Mutating a minibinder against D,D-heptose 1,7-bisphosphate phosphatase

The target was D,D-heptose 1,7-bisphosphate phosphatase from Actinomycetes.

Target sequence: MSPVKAVLFDRDGTLVHDVPYNADPDRVHPVEGAREALALLRARGIRTGVVTNQSGVARGLLTDTDVRRVNHRVDELLGPFDVFAVCPHGPDDGCHCRKPQPGMVLWAAGRICTNPADLVVIGDIGADVEAARRAGAHGILVPNGQTRPEETADADHVAPDLLTAVRAVLDGPPKGRVLADERPIQEAYTADSGQGRDA

Starting binder sequence: MRLRRKGSIIIVTLDSGRIILVPVNVRKSHDDEYQRVYKLVRRKLLEFGVSKKEREKIEDAVMYAFVRAFLALREEERRRQ

Folding the sequences together gives this model.
């Protein structure tokens, strides 16, 4: 089957810890395993991008400049990304880009010269994986404390953390509903909760 | 709805039998051409009175086909050089 050519990530709650309406680059904190996950993709020549809903702009809580500053900090910490796609709209604005609509995923695909069918979208809520599905891309849900149980139940592919999701796509599209960490048993048993994912 | 591509034109045949012709110009930037195609398709669907729900499905499918066509046509042009 065709290899995965690129991975598009949701930003908040997936790459970095969610800070609602964050305008402060100093509050950008990568999730555990994010640096390693992106390094693995880049070592394989897999392109990377970010797709993010930023309704704080439509709500007047953020400026476009605030979003660019925070994205620039994300790029400093975890980049270089090949593309950033931002939707500044609210849920009732009638745009094509706000996830679960596929517009950011489709636009990013063309921008990075990648067939949408060769993309994987990784995110923490149902809107992320639905945007992938509508774009003809693969989707992987990486749940966090804010993910609703029904979103996890409905997703085609679920991984327990970001690094596991990325490892599952290094050699092709995601397979199976629940993606597993393929690291050696010693790492799986001897690591304390979460802190040993990189070991 | 049915999608076909003949050369640089995407042909959209709606269930009503109405047709939208979508020329794809790979000499333009991807960003400009993406916007032009989306606006063209949306405008035609609104003119035809297509419901919002059906319009979204058609737009998704056409924009997918556009991205694939743009990539294929650009690669074809590179090989001619």

Every structure and every verdict on binding here came from computation rather than measurement.

The first candidate combined Tyr34Trp, Asp60Tyr and Tyr64Phe. On the binder's first helix, Tyr34 hydrogen-bonded to the target's Gly103 backbone and lay against Leu106 and Trp107. On the second, Asp60 met target Pro102 and formed a salt bridge with Arg134, while Tyr64 covered target Leu106 and Pro116. For predicted binding, the trio was very harmful. No reliable pose emerged, perhaps because two polar anchors were removed together, and the starting design remained the baseline.

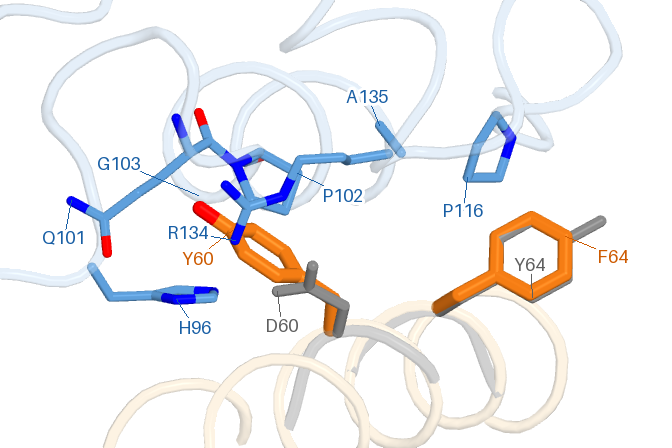
Asp60Tyr and Tyr64Phe are overlaid on the starting pose near target Pro102, Pro116 and Arg134, with old side chains gray, new ones orange and target residues blue. In every panel, a dashed line is a polar contact in that particular model; the text counts only contacts that most of the models share.

Next, Asn25Asp changed a binder loop residue with no steady target contact. Under this mutation, the predicted affinity hardly moved. The aspartate found no partner either, and it was not kept.

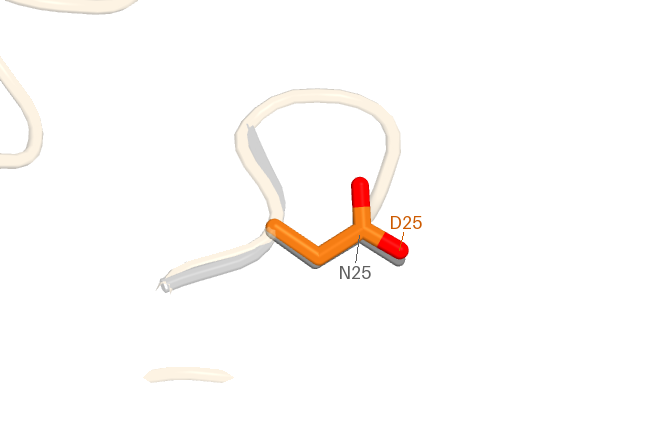
Asn25Asp is shown with the binders superimposed and no target residue nearby.

Tyr64Leu replaced the second-helix ring that rested on target Leu106 and Pro116. With this change, predicted binding went up. Leucine kept both contacts and added target Ala135, although binder Val67 lost touch with target Ala109. A compact aliphatic side chain probably fitted this nonpolar patch better than tyrosine did. This candidate became the baseline.

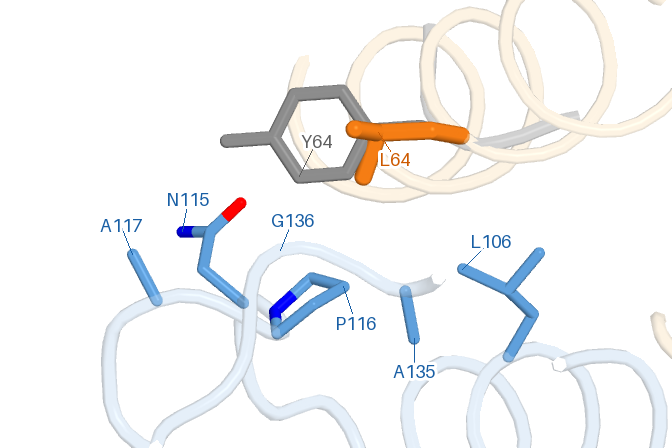
Tyr64Leu is shown beside target Leu106, Pro116 and Ala135.

Glu77Ala removed a charge farther along the second helix, where the binder had no lasting contact with the target. For modelled binding, it was inconsequential. Alanine likewise stayed out of the interface, and the baseline stood.

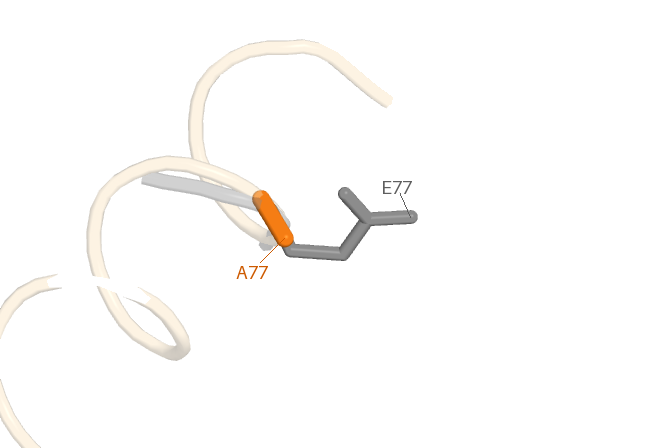
Glu77Ala is shown with no target residue in range.

Lys44Glu reversed a charge on the first helix, at a position that did not engage the target. The predicted affinity moved sharply downward, and the mutation was dropped. Glutamate made no steady contact either, so the contacts did not explain the loss.

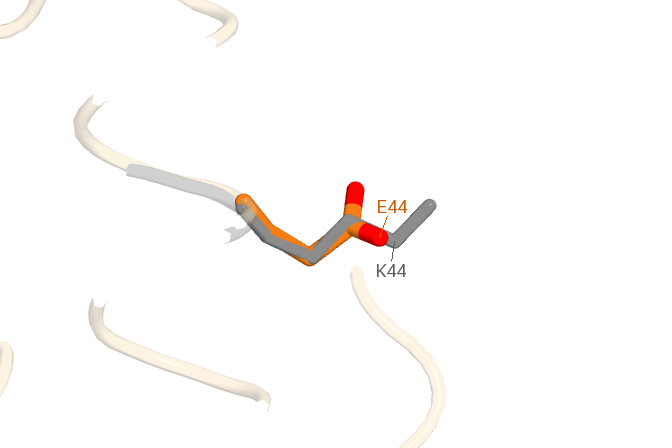
Lys44Glu is shown without any neighboring target residue.

Leu71Asn put an amide where the second helix leaned on target Cys113 and Thr114. Computed binding went down steeply. Asparagine still touched Cys113 and gained a hydrogen bond to the Thr114 backbone, while binder Val67 regained target Ala109. These gains apparently could not repay the loss of leucine's nonpolar fit, so leucine stayed.

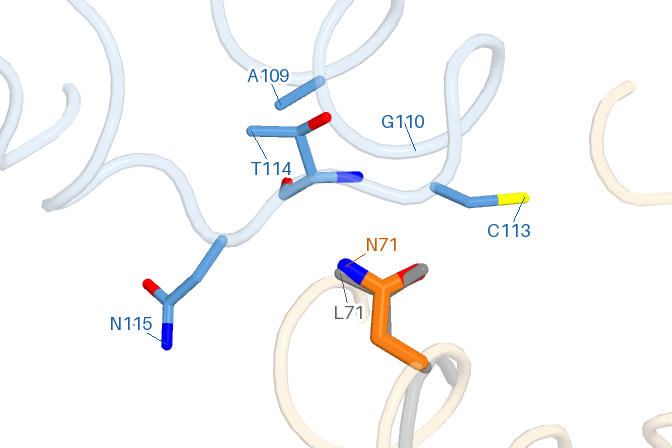
Leu71Asn is shown next to target Cys113, Thr114 and Asn115.

Another candidate joined Tyr38Leu, Arg42Leu and Val67Arg. On the first helix, Tyr38 lay against target His96 and Arg42 grazed target Gly94; on the second, Val67 sat on target Leu106 and Pro116. For predicted binding, the set was severely harmful, and it was discarded with no trustworthy pose. Forcing a long, charged arginine onto a nonpolar patch was a plausible cause, though it was not tested alone.

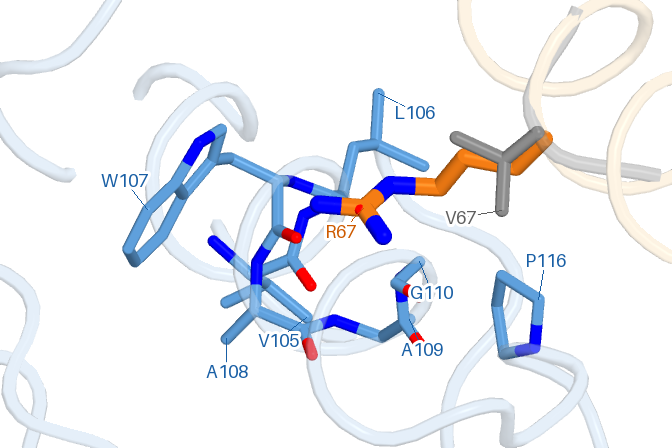
Val67Arg is overlaid on the baseline pose near target Leu106, Ala109 and Pro116.

Asp31Gln, Tyr38Glu and Glu56Tyr came together. Binder Asp31, on the first helix, lay against target Trp107, hydrogen-bonded to it and paired with target Arg111. Tyr38 touched target His96, and Glu56 on the second helix brushed target Arg134. Under these mutations, the expected affinity fell far below the baseline. The binder could not be placed with confidence; losing the salt bridge may have contributed, but the three effects could not be separated.

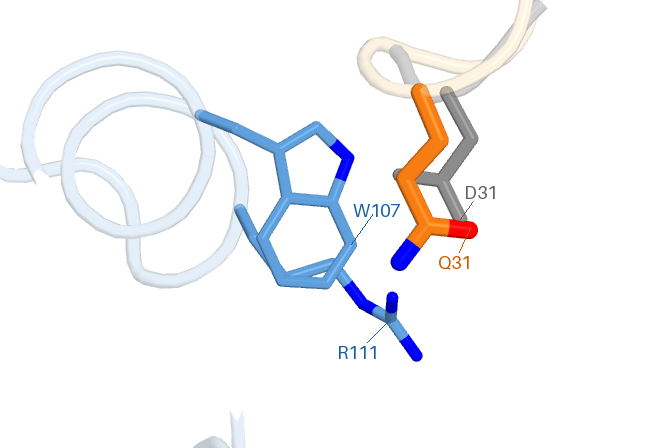
Asp31Gln is overlaid on the baseline pose beside target Trp107 and Arg111.

Tyr34Leu was tried alone. In this baseline, the tyrosine nestled among target His96, Leu106 and Trp107, hydrogen-bonding to His96 and the Gly103 backbone. With leucine there, predicted binding dropped heavily, leaving no dependable pose. Leucine has neither the ring nor the hydroxyl, so the likely cost was packing, hydrogen bonding or both. Tyrosine was retained.

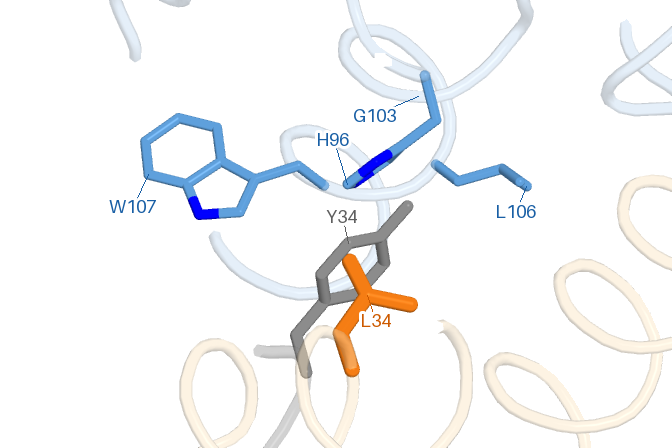
Tyr34Leu is shown among target His96, Gly103, Leu106 and Trp107.

Tyr34Phe, Asp60Ser and Val67Ser altered that same tyrosine, the aspartate paired with target Arg134, and the valine on target Leu106 and Pro116. For computed binding, the combination was very harmful and was rejected. No convincing complex was modelled. A hydroxyl, a charge and a nonpolar contact had gone at once, so this did not establish whether phenylalanine alone would serve.

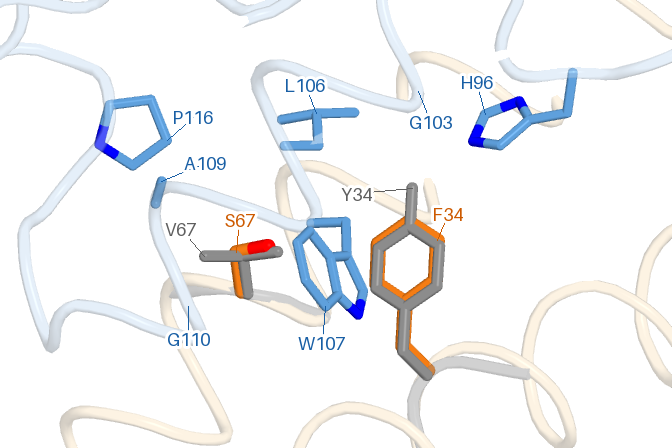
Tyr34Phe and Val67Ser are overlaid on the baseline pose near target Gly103, Leu106, Trp107 and Pro116.

The next candidate carried His30Thr, Phe66Tyr and Arg74Lys. His30, on the first helix, rested on target Trp107 and Gly110. On the second, Phe66 had no steady target partner, and Arg74 skimmed target Gly110 and Cys113. Under these mutations, the predicted affinity moved downward, and the baseline held. Thr30 kept only Gly110, Tyr66 stayed unengaged and Lys74 just reached Cys113. Binder Asp60 gained a hydrogen bond to target His96, while Tyr34 lost its bond to target Gly103. Reduced coverage of Trp107 may have been part of the cost.

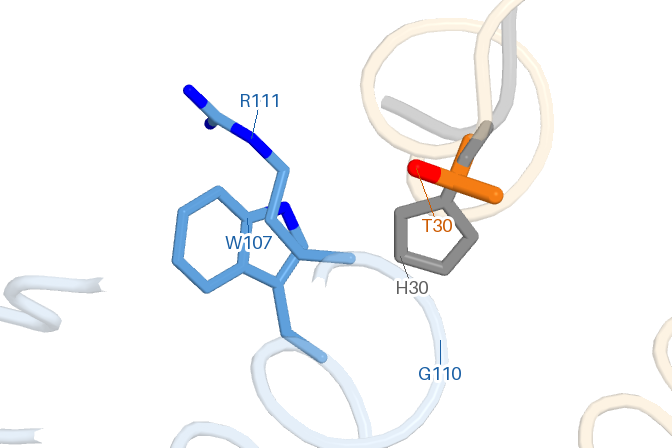
His30Thr is shown beside target Trp107, Gly110 and Arg111.

His30Trp, Asp32Glu and Glu77Ala changed the same histidine over target Trp107 and Gly110, plus two helical binder positions outside the interface. With these in place, predicted binding went up. Trp30 spread across target Trp107, Gly110 and Arg111 and hydrogen-bonded to the Trp107 backbone, while Glu32 and Ala77 made no steady contacts. Glycine leaves room on a helix surface for a broad ring, which made tryptophan the likeliest contributor. Glu77Ala had been neutral alone, but His30Trp was never separated from Asp32Glu. All three entered the baseline.

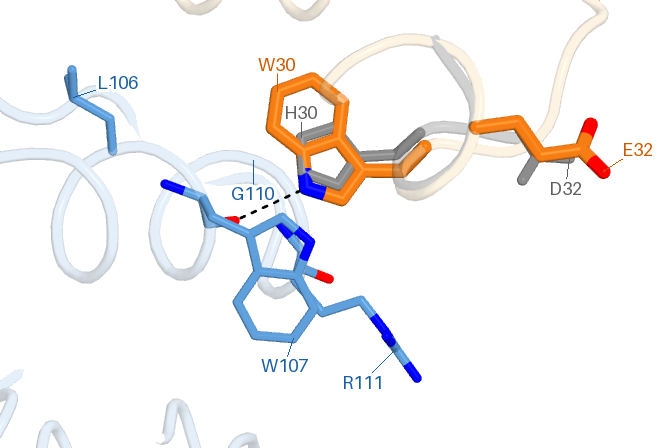
His30Trp and Asp32Glu are shown with target Trp107, Gly110 and Arg111.

Ile19Glu placed a charge on the binder's third strand, at a site without stable target contact. For predicted binding, it made little difference. Glutamate also remained clear of the target and was not carried forward.

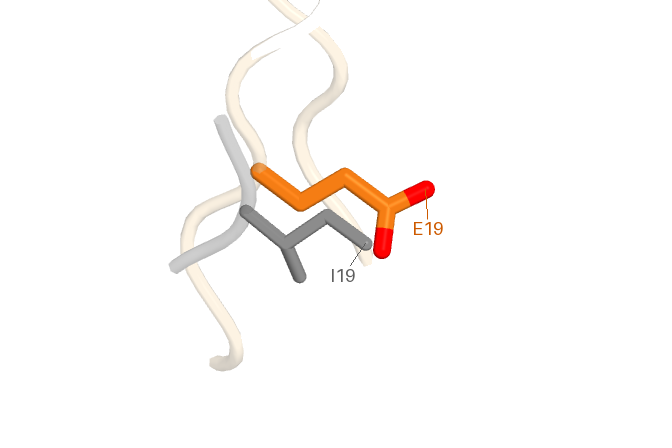
Ile19Glu is shown with no target residue close by.

Asp31Leu, Glu59Asp and Met63Ile changed the partner of target Trp107 and Arg111, along with two second-helix residues that grazed target His96, with Met63 also brushing target Leu106. The modelled affinity moved far downward, and the set was dropped. There was no reliable pose to inspect, but leucine could supply neither the hydrogen bond nor the salt bridge of Asp31, which offered one possible explanation.

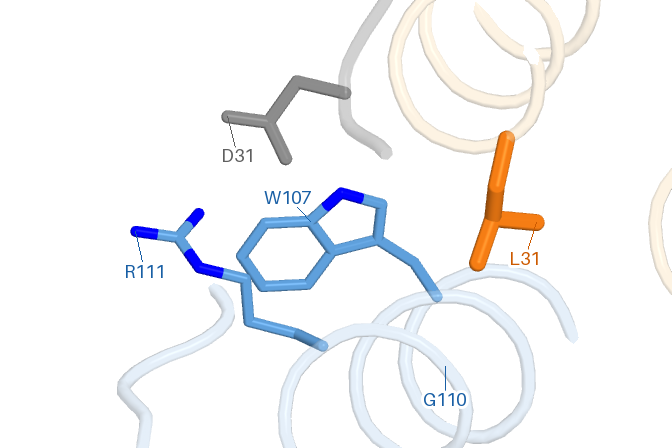
Asp31Leu is overlaid on the baseline pose near target Trp107, Gly110 and Arg111.

Tyr38Gln, Arg68Lys and Leu71Phe followed. Tyr38 lay on target His96, Arg68 lightly touched target Asn115, and Leu71 sat against target Cys113 and Thr114. With these mutations, predicted binding went down sharply. Gln38 only grazed His96, Lys68 kept its faint contact, and Phe71 held Cys113 but traded Thr114 for target Gly110. Binder Glu59 now pressed against His96, and Asp60 hydrogen-bonded to it. Poorer fit at position 38 or 71 may have outweighed those gains, and none of the three was kept.

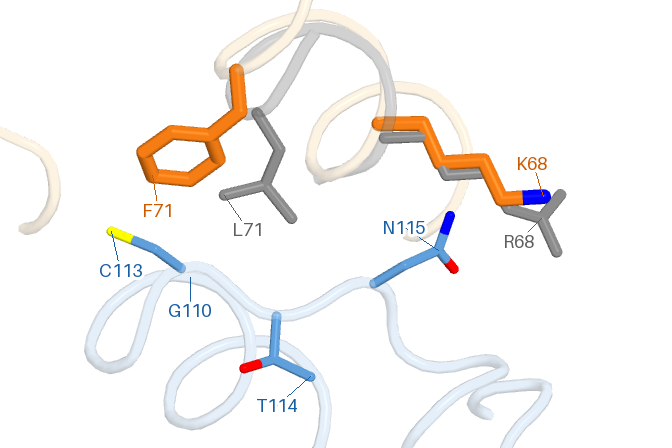
Leu71Phe and Arg68Lys are shown near target Gly110, Cys113, Thr114 and Asn115.

Asn25Asp was tried again on the newer baseline, where the loop residue still lacked a target partner. For computed binding, it was again inconsequential. The aspartate formed no lasting contact and was left out.

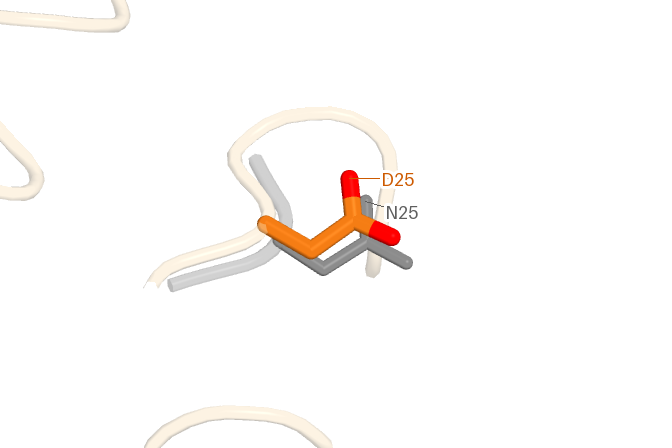
Asn25Asp is shown with no target residue within reach.

Asp31Leu, Leu64Tyr and Val67Ser replaced the aspartate engaging target Trp107 and Arg111 and both aliphatic residues on target Leu106 and Pro116, of which Leu64 also reached target Ala135. Under these mutations, the predicted affinity fell steeply, with no credible pose. The set removed a salt bridge, reversed an earlier gain and made a nonpolar contact polar, any of which could have contributed. The baseline was unchanged.

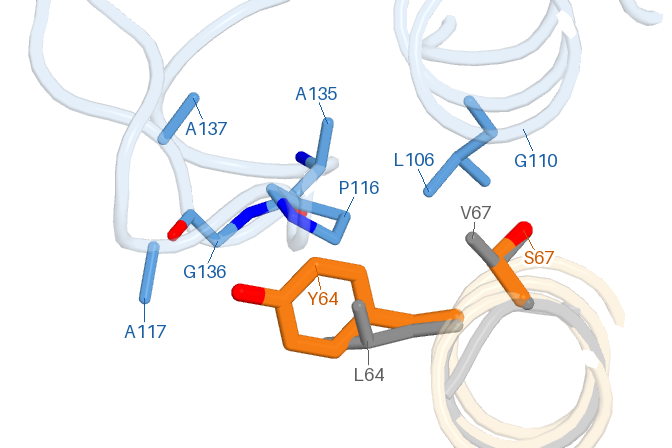
Leu64Tyr and Val67Ser are overlaid on the baseline pose near target Leu106, Pro116 and Ala135.

The best design overall carried His30Trp, Asp32Glu, Tyr64Leu and Glu77Ala. It was predicted to bind better than the start, through a confidently modelled interface.

Final binder sequence: MRLRRKGSIIIVTLDSGRIILVPVNVRKSWDEEYQRVYKLVRRKLLEFGVSKKEREKIEDAVMLAFVRAFLALREEARRRQ

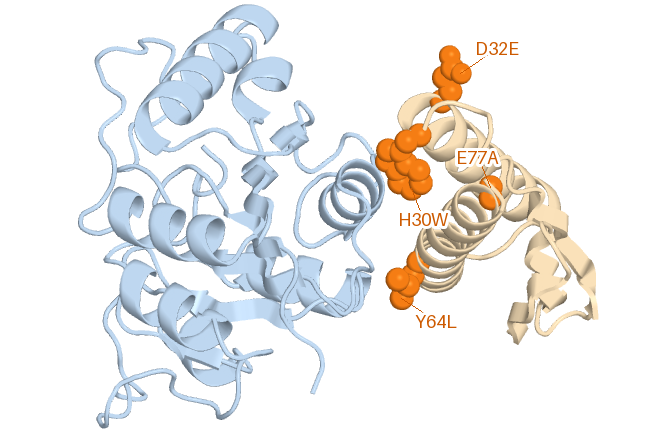
The final complex is shown with the target pale blue, the binder pale orange and the side chains that differ from the start as orange spheres.

Against this target, the predictions favored two binder helices sharing a nonpolar patch flanked by salt bridges. On the first helix, they favored a broad ring at position 30 over target Trp107, Gly110 and Arg111, aspartate at 31 for Trp107 and Arg111, and tyrosine at 34 to cover target Leu106 and Trp107 and reach the Gly103 backbone. Tyrosine at 38 covered target His96. On the second helix, they favored aspartate at 60 opposite target Arg134, leucine at 64 and valine at 67 on target Leu106 and Pro116, and leucine at 71 against target Cys113 and Thr114. The evidence was cleanest at binder positions 34, 64 and 71, which were mutated alone; the other preferences were inferred from combinations.

The predictions disfavored trading Tyr34 for leucine, making the aliphatic contacts polar, and combinations that removed either salt bridge. Mutations outside the interface mostly changed little, but Lys44Glu was one to avoid even though that residue had no steady contact with the target.